# Minibinder variants against a DUF6884 domain-containing protein

The target is a DUF6884 domain-containing protein from Gammaproteobacteria.

Target sequence: MAASRITHLITSCTKGKHSQCGSMPELSIRSGQTPEEAMSSWAATIKRSQSASPVPALSLYAGNHWSTAKEILRTTENLELWVISAGLGFLNSRDLVDAYEATFHDLPFSHRQWWRELTNTFGKERTAKSIETLMAARPFDDYVIAASPVYIEATEDDILAGASKLNNHIAQLTVVTSGEYSGLLESYLIRSESRMMRQLSSNMVCLNIKLAQYIIGSRRYS

Starting binder: MDDDREDDPSGGGRRLTRAAEARDAKEAIQLFISLGDKEKSDSALSQAELDKLFAFVKLQVDELVASPEADAEESAELEELLAQFEAI

Predicted structure:
């Protein structure tokens, strides 16, 4: 039997609280640090914080955005869920990790440089090192990326490199983000806008993942 | 409407029925038409974005209609919705 075509949903992590976890590391960049210095410090912090019982990334996040992502995973056959993590790099939902806090929003250096540091530093321990690596390994699969503009901007080079490996990248790759995004992924965009909230039964936080949910549902194959 | 996957809740077995797949396709097409058909004011989606969404649903509808399990009335309804979408 031929291998089933897989849909890859790639989304951002959320900041919502899942429960009162114990102490967790939070990314903090000291004034004047280069990305390389910050990554060295952060990697050491992550290593010191490793627990005896890491959990699947699927279990780390909470909130309506993440609940929607989990619902898509639960109700869609042949779907893989991935996370763009500003603290841990590129995660498959089943990768074993510990709790952390990090965001792209307040970094004092290029988000693209930081993403490269994350994937180079943590990628060896992941199901896939990067978006490019995933697309190169699975060039006939479908990809839906749903994240805020800052996450899309941070990963733009990785996404473009991956798209070049796809068999029919225009048909296979869809990027769902808000109209504030401007960049090189125009050919793949479906832009969300606030007026869609009523039609999608969504708030602004979930708009991209809800639109992605409909896009994934419209392409279901049996 | 209920999810038609009640036969195997442990996952890894049952697919949605053709009726459920057709319902999901109808819902997606109707949503996309509503997002693109704002007429008097600027559309939320560009024509390029609408064309991309159309390509997605056309593939799904073509597969559903070509299935030996296809219901004729349902197929006609799906094709009518697809034509409505294409016209915007």
């Amino acid at each position: 039997m031929a291998a089933s075509r897989i849909t890859h949903l790639i989304t951002s992590c959320t900041k919502g609280k899942h429960s009162q976890c114990g102490s967790m590391p939070e990314l903090s960049i000291r004034s004047g640090q280069t990305p390389e210095e910050a990554m060295s410090s952060w990697a050491a912090t992550i290593k010191r914080s490793q627990s005896a019982s890491p959990v699947p990334a699927l279990s780390l996040y909470a909130g309506n955005h993440w609940s929607t992502a989990k619902e898509i995973l639960r109700t869609t056959e042949n779907l893989e869920l991935w996370v763009i993590s500003a603290g841990l790099g590129f995660l498959n939902s089943r990768d074993l990790v510990d709790a952390y806090e990090a965001t792209f929003h307040d970094l004092p250096f290029s988000h693209r440089q930081w993403w490269r540091e994350l994937t180079n530093t943590f990628g060896k321990e992941r199901t896939a090192k990067s978006i490019e690596t995933l697309m190169a390994a699975r060039p006939f699969d479908d990809y839906v990326i749903a994240a805020s503009p800052v996450y899309i901007e941070a990963t733009e080079d990785d996404i473009l490199a991956g798209a070049s490996k796809l068999n029919n990248h225009i048909a296979q790759l869809t990027v769902v983000t808000s109209g504030e995004y401007s960049g090189l992924l125009e050919s793949y965009l479906i832009r969300s806008e606030s007026r869609m909230m009523r039609q999608l039964s969504s708030n602004m936080v979930c708009l991209n993942i809800k639109l992605a949910q409909y896009i994934i549902g419209s392409r279901r194959y049996s | 409407m209920d999810d038609d996957r009640e036969d195997d809740p442990s996952g890894g077995g049952r697919r949605l029925t053709r009726a459920a797949e057709a319902r999901d396709a109808k819902e997606a097409i109707q949503l996309f038409i509503s997002l693109g058909d704002k007429e008097k004011s600027d559309s939320a989606l560009s024509q390029a974005e609408l064309d991309k969404l159309f390509a997605f649903v056309k593939l799904q509808v073509d597969e559903l209609v070509a299935s030996p399990e296809a219901d004729a009335e349902e197929s006609a309804e799906l094709e009518e919705l697809l034509a409505q979408f294409e016209a915007i």

Every structure and binding outcome here is a computed prediction, not a measurement.

## 1. F56K

F56, on the binder's second helix, lies against target T174, I215 and R219. For this binder, F56K is predicted to hinder binding. The variant has no reliable docked position, but a charged lysine is probably a poor substitute for a ring covering nonpolar surface.

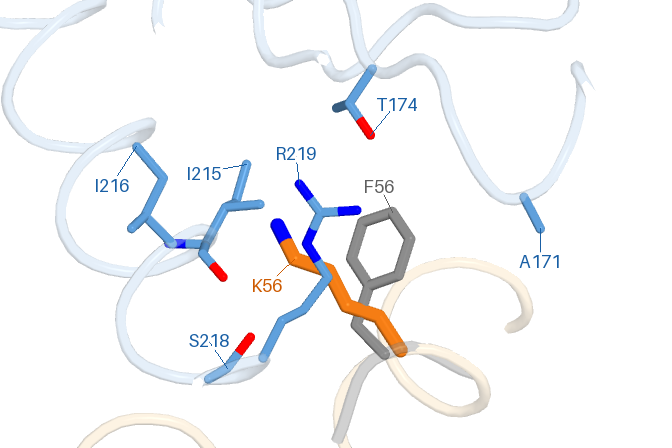
F56K overlaid on the baseline near target T174, I215 and R219, with the old side chain gray, the new one orange and target residues blue. These views use one predicted model apiece and draw its polar contacts as dashes; the text follows the consensus of the predictions, so the two can differ.

## 2. K52A

One turn earlier, binder K52 hydrogen-bonds to the backbone of target I170 and L173 and rests on T174 and I190. With K52A, affinity is expected to fall. The new pose is uncertain, though alanine has neither the amino group nor the reach for those contacts, which likely explains the loss.

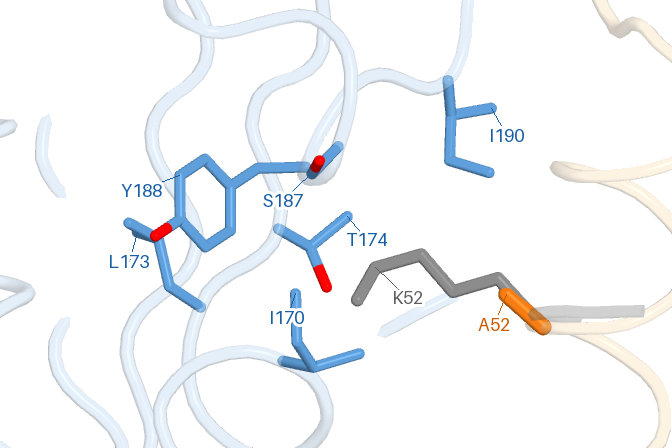
K52A overlaid on the baseline beside target I170, L173, T174 and I190.

## 3. E49Q

Binder E49, also on helix 2, contacts target I190 and R191, forming a salt bridge with R191 and a hydrogen bond to its backbone. E49Q renders the modelled binder less sticky toward the target. No dependable pose emerges. Glutamine keeps the size and can still hydrogen-bond, so the missing charge is the likely cause.

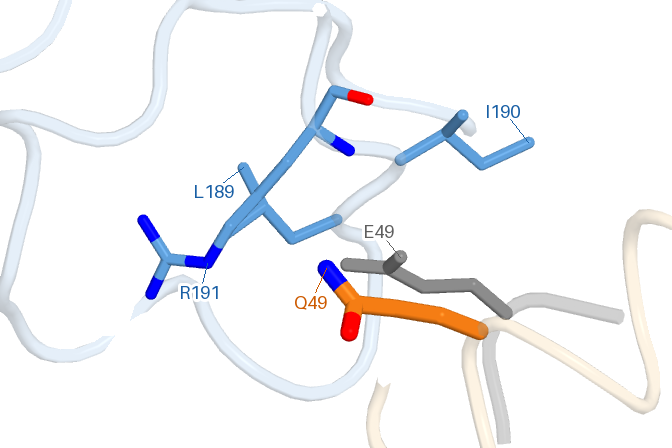
E49Q beside target L189, I190 and R191.

## 4. D42N

At the end of helix 1, binder D42 hydrogen-bonds through its own backbone to target R195. Set against the baseline, the D42N variant is predicted to bind about the same, and it is not kept. N42 makes the same bond, which suggests that the side chain's charge matters little here.

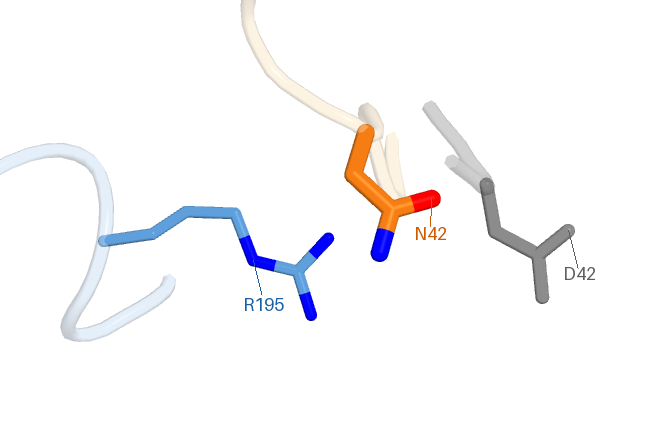
D42N near target R195, with the old binder superposed on the new pose.

## 5. G13N

G13 sits in a binder loop and only grazes target E77. In this binder, G13N is computed to hinder binding. The variant cannot be placed with confidence, and so light a contact does not explain the loss. The loop may need glycine's backbone freedom.

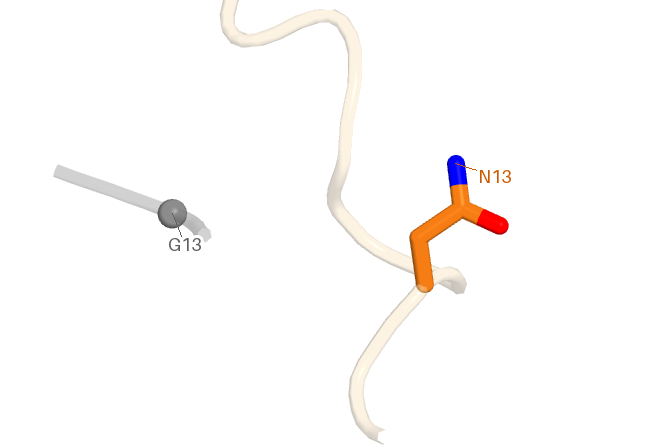
G13N overlaid on the baseline, with no target residue close enough to draw.

## 6. R15E

R15, on the binder's second strand, leans on target E77. With R15E, predicted affinity decreases. Where the variant sits is unclear, but replacing a positive charge with a negative one beside a target glutamate plausibly introduces repulsion.

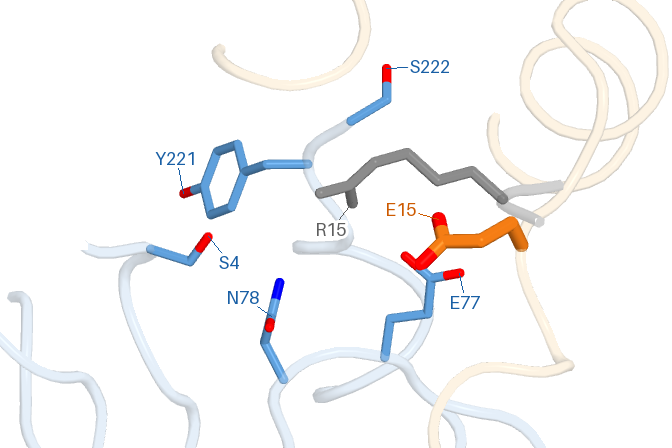
R15E overlaid on the baseline near target E77, N78 and Y221.

## 7. D3Q

D3, in the binder's N-terminal loop, makes no lasting contact with the target. D3Q is predicted to make the binder less sticky, so the starting design remains the baseline. There is no trustworthy pose for the variant, and the contacts offer no explanation.

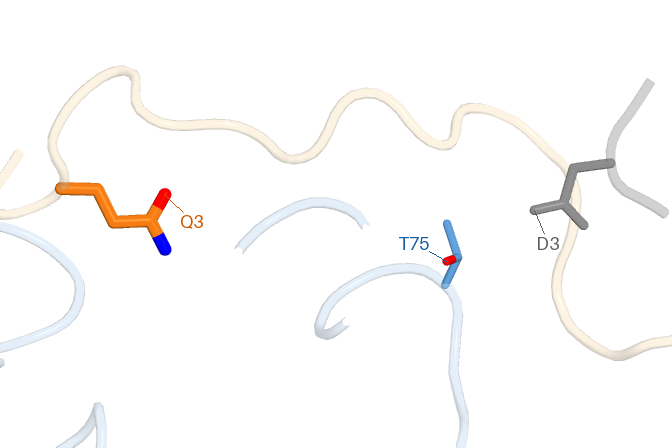
D3Q overlaid on the baseline near target T75.

## 8. E21R

Binder E21, on helix 1, just brushes S222, the target's last residue. Compared with the baseline, the E21R variant is predicted to bind tighter, and it becomes the new baseline. R21 now packs against S222. Its greater reach probably helps, and a positive charge may suit the target chain's C-terminal end better than a negative one.

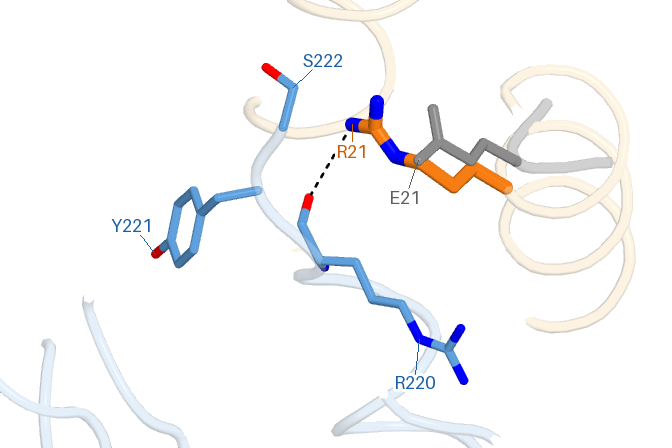
E21R beside target R220, Y221 and S222.

## 9. A44E

A44 lies in the loop between binder helices 1 and 2, and in this baseline it only skims target R195. For this binder, A44E is predicted to hinder binding severely. No clear pose results. One might expect glutamate to pair with the arginine, so the contacts do not account for this; perhaps the loop needs a small residue here.

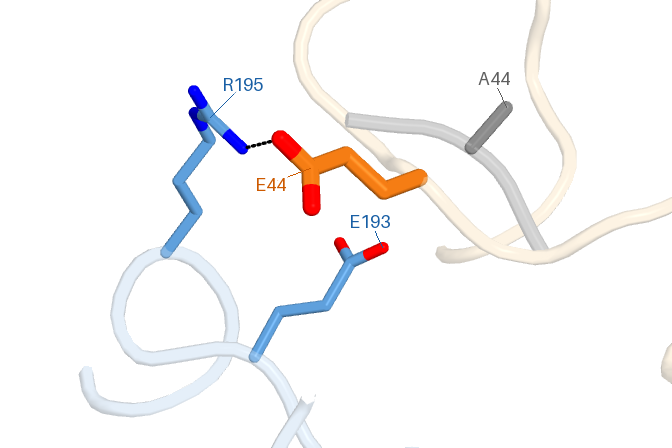
A44E near target E193 and R195.

## 10. L45F

Next along that loop, binder L45 rests against target M196. With L45F, affinity is expected to drop sharply. The variant's placement is unreliable, but since both residues are hydrophobic, the likely trouble is shape: a broad, rigid ring may not fit where leucine does.

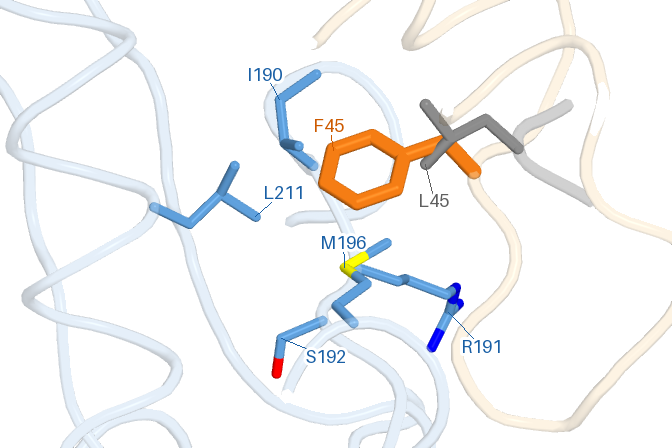
L45F overlaid on the baseline among target I190, M196 and L211.

## 11. R5W

R5, on the binder's first strand, hydrogen-bonds to the backbone of target R74 and T75 in the starting design but has no persistent contact in the current baseline. R5W renders the modelled binder much stickier, and it joins E21R in the baseline.

W5 lies against target T75 and E77, while binder L16 replaces R15 in contact with E77. The broad indole probably offers a better packing surface than a mobile arginine, and the neighbouring rearrangement may contribute.

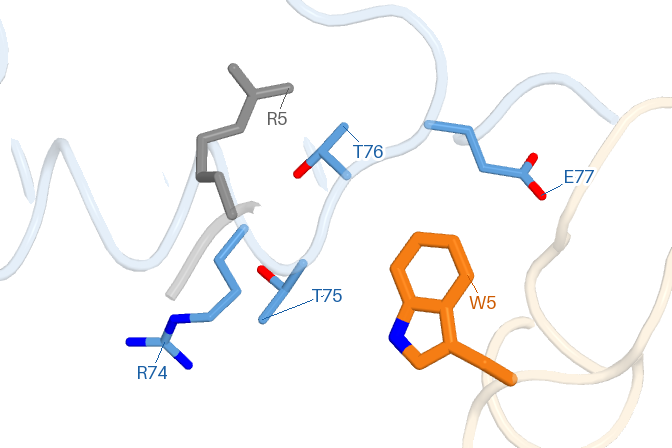
R5W beside target R74, T75, T76 and E77, with the old binder superposed on the new pose.

## 12. F56K

In the baseline carrying E21R and R5W, binder F56 contacts target I215 and R219. Against this baseline, the F56K variant is predicted to bind more weakly.

K56 hydrogen-bonds to the backbone of target A171, and binder K52 picks up target Y188. However, binder W5 and L16 lose target E77, and binder A28 loses target S218. The new bond apparently cannot repay the lost ring packing, which may also help seat the rest of the binder.

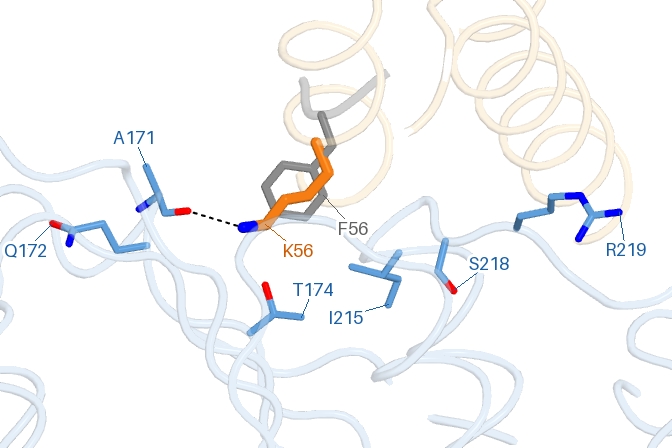
F56K among target A171, T174, I215 and R219.

## 13. M1S

The binder's first residue, M1, lies against target T75. For this binder, M1S is computed to be roughly binding-neutral, and methionine stays. S1 makes only glancing contact with target R74, so the packing at this terminus seems to be worth little.

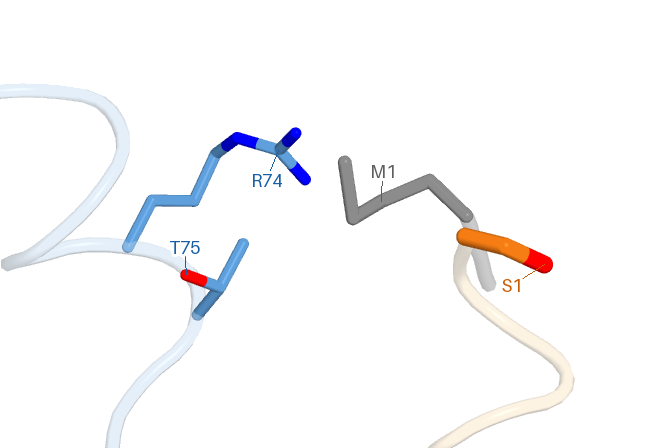
M1S beside target R74 and T75.

## 14. L59P

Binder L59, on helix 2, touches target Y221 in the starting design but has no stable partner in the current baseline. With L59P, predicted affinity increases, and the mutation is carried forward.

P59 packs against target R220, and binder A28 gains contact with target Y214. Proline usually strains a helix, but here its compact ring, or a small backbone adjustment, may let the binder settle closer.

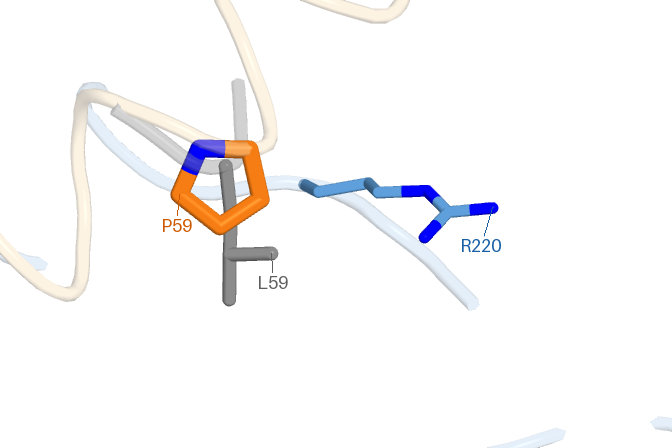
L59P beside target R220.

## 15. L53E

Binder L53, on helix 2, sits against target I190 and I215. L53E is predicted to leave the binder far less sticky. The variant finds no convincing pose. Most likely, pressing a carboxylate against these isoleucines strips away its water without supplying a polar partner.

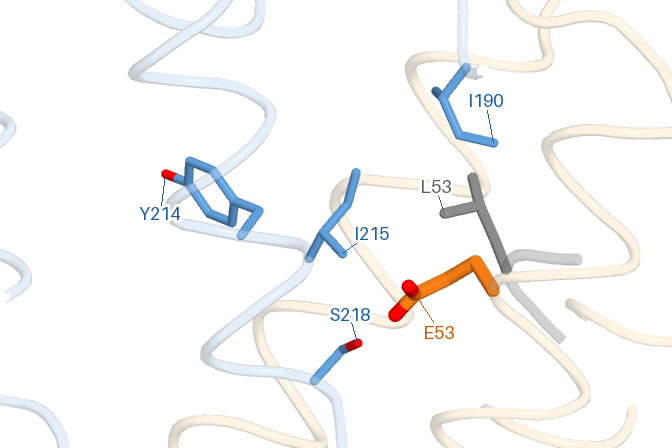
L53E overlaid on the baseline near target I190, Y214 and I215.

## 16. A28E

On helix 1, binder A28 tucks against target Y214 and S218. Relative to the baseline, the A28E variant is predicted to bind far more weakly. Its geometry is uncertain, but a spot that suits a methyl group probably has no room for a longer, charged side chain.

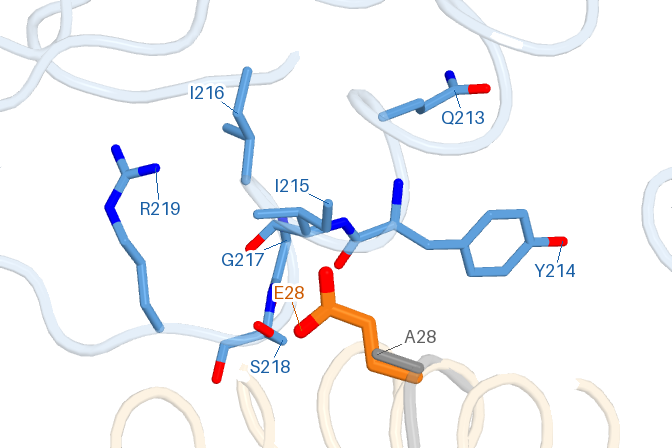
A28E overlaid on the baseline beside target Y214, G217 and S218.

## 17. L45V

Binder L45 still meets target M196 from the loop between the helices. For this binder, L45V is predicted to hinder binding, and leucine stays.

V45 only brushes target R191 and M196. Binder S41 gains a hydrogen bond to target R195 and binder V57 reaches target S218, but binder A28 and L35 lose target Y214 and Q199, respectively. Valine seems too short and phenylalanine too bulky, suggesting a site that selects for leucine's shape.

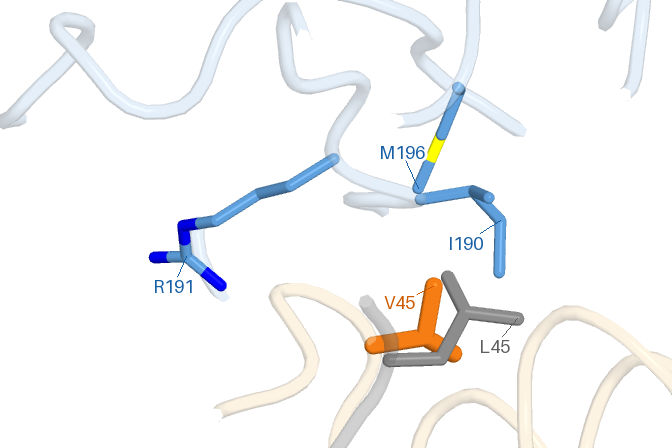
L45V near target I190, R191 and M196.

## What this target wants from a binder

The best design carries R5W, E21R and L59P. It is predicted to bind far better than the start, and its interface is modelled with confidence.

Final binder: MDDDWEDDPSGGGRRLTRAARARDAKEAIQLFISLGDKEKSDSALSQAELDKLFAFVKPQVDELVASPEADAEESAELEELLAQFEAI

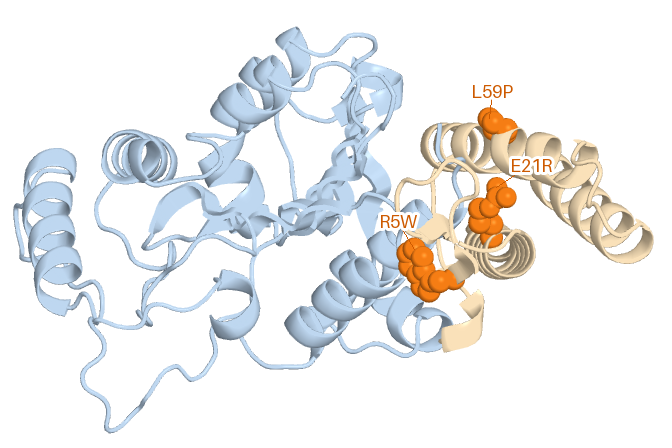
The final complex, with the target pale blue, the binder pale orange and the side chains that differ from the start as orange spheres.

The predictions favor a closely fitted nonpolar core over target I190, M196, Y214 and I215. On the binder, that means a small alanine at 28, leucines at 45 and 53, and an aromatic ring at 56. Binder L31, F32 and L35 extend this surface, though no variant tests them.

Around the core, they favor an acid at binder 49 near target R191, although the starting salt bridge is absent from the final model, and a lysine at 52 that reaches the target backbone. At the edges, they favor tryptophan at binder 5 against target T75 to E77, arginine at 21 near the target's C-terminus, and proline at 59 against target R220.

Binder positions 1 and 42 tolerate the mutations tried. The largest predicted penalties come from glutamate at 28, 44 or 53 and phenylalanine at 45. The predictions also disfavor valine at 45, lysine at 56, an acid at 15, and the mutations tried at binder D3 and G13, so having little contact with the target does not make a residue free to change.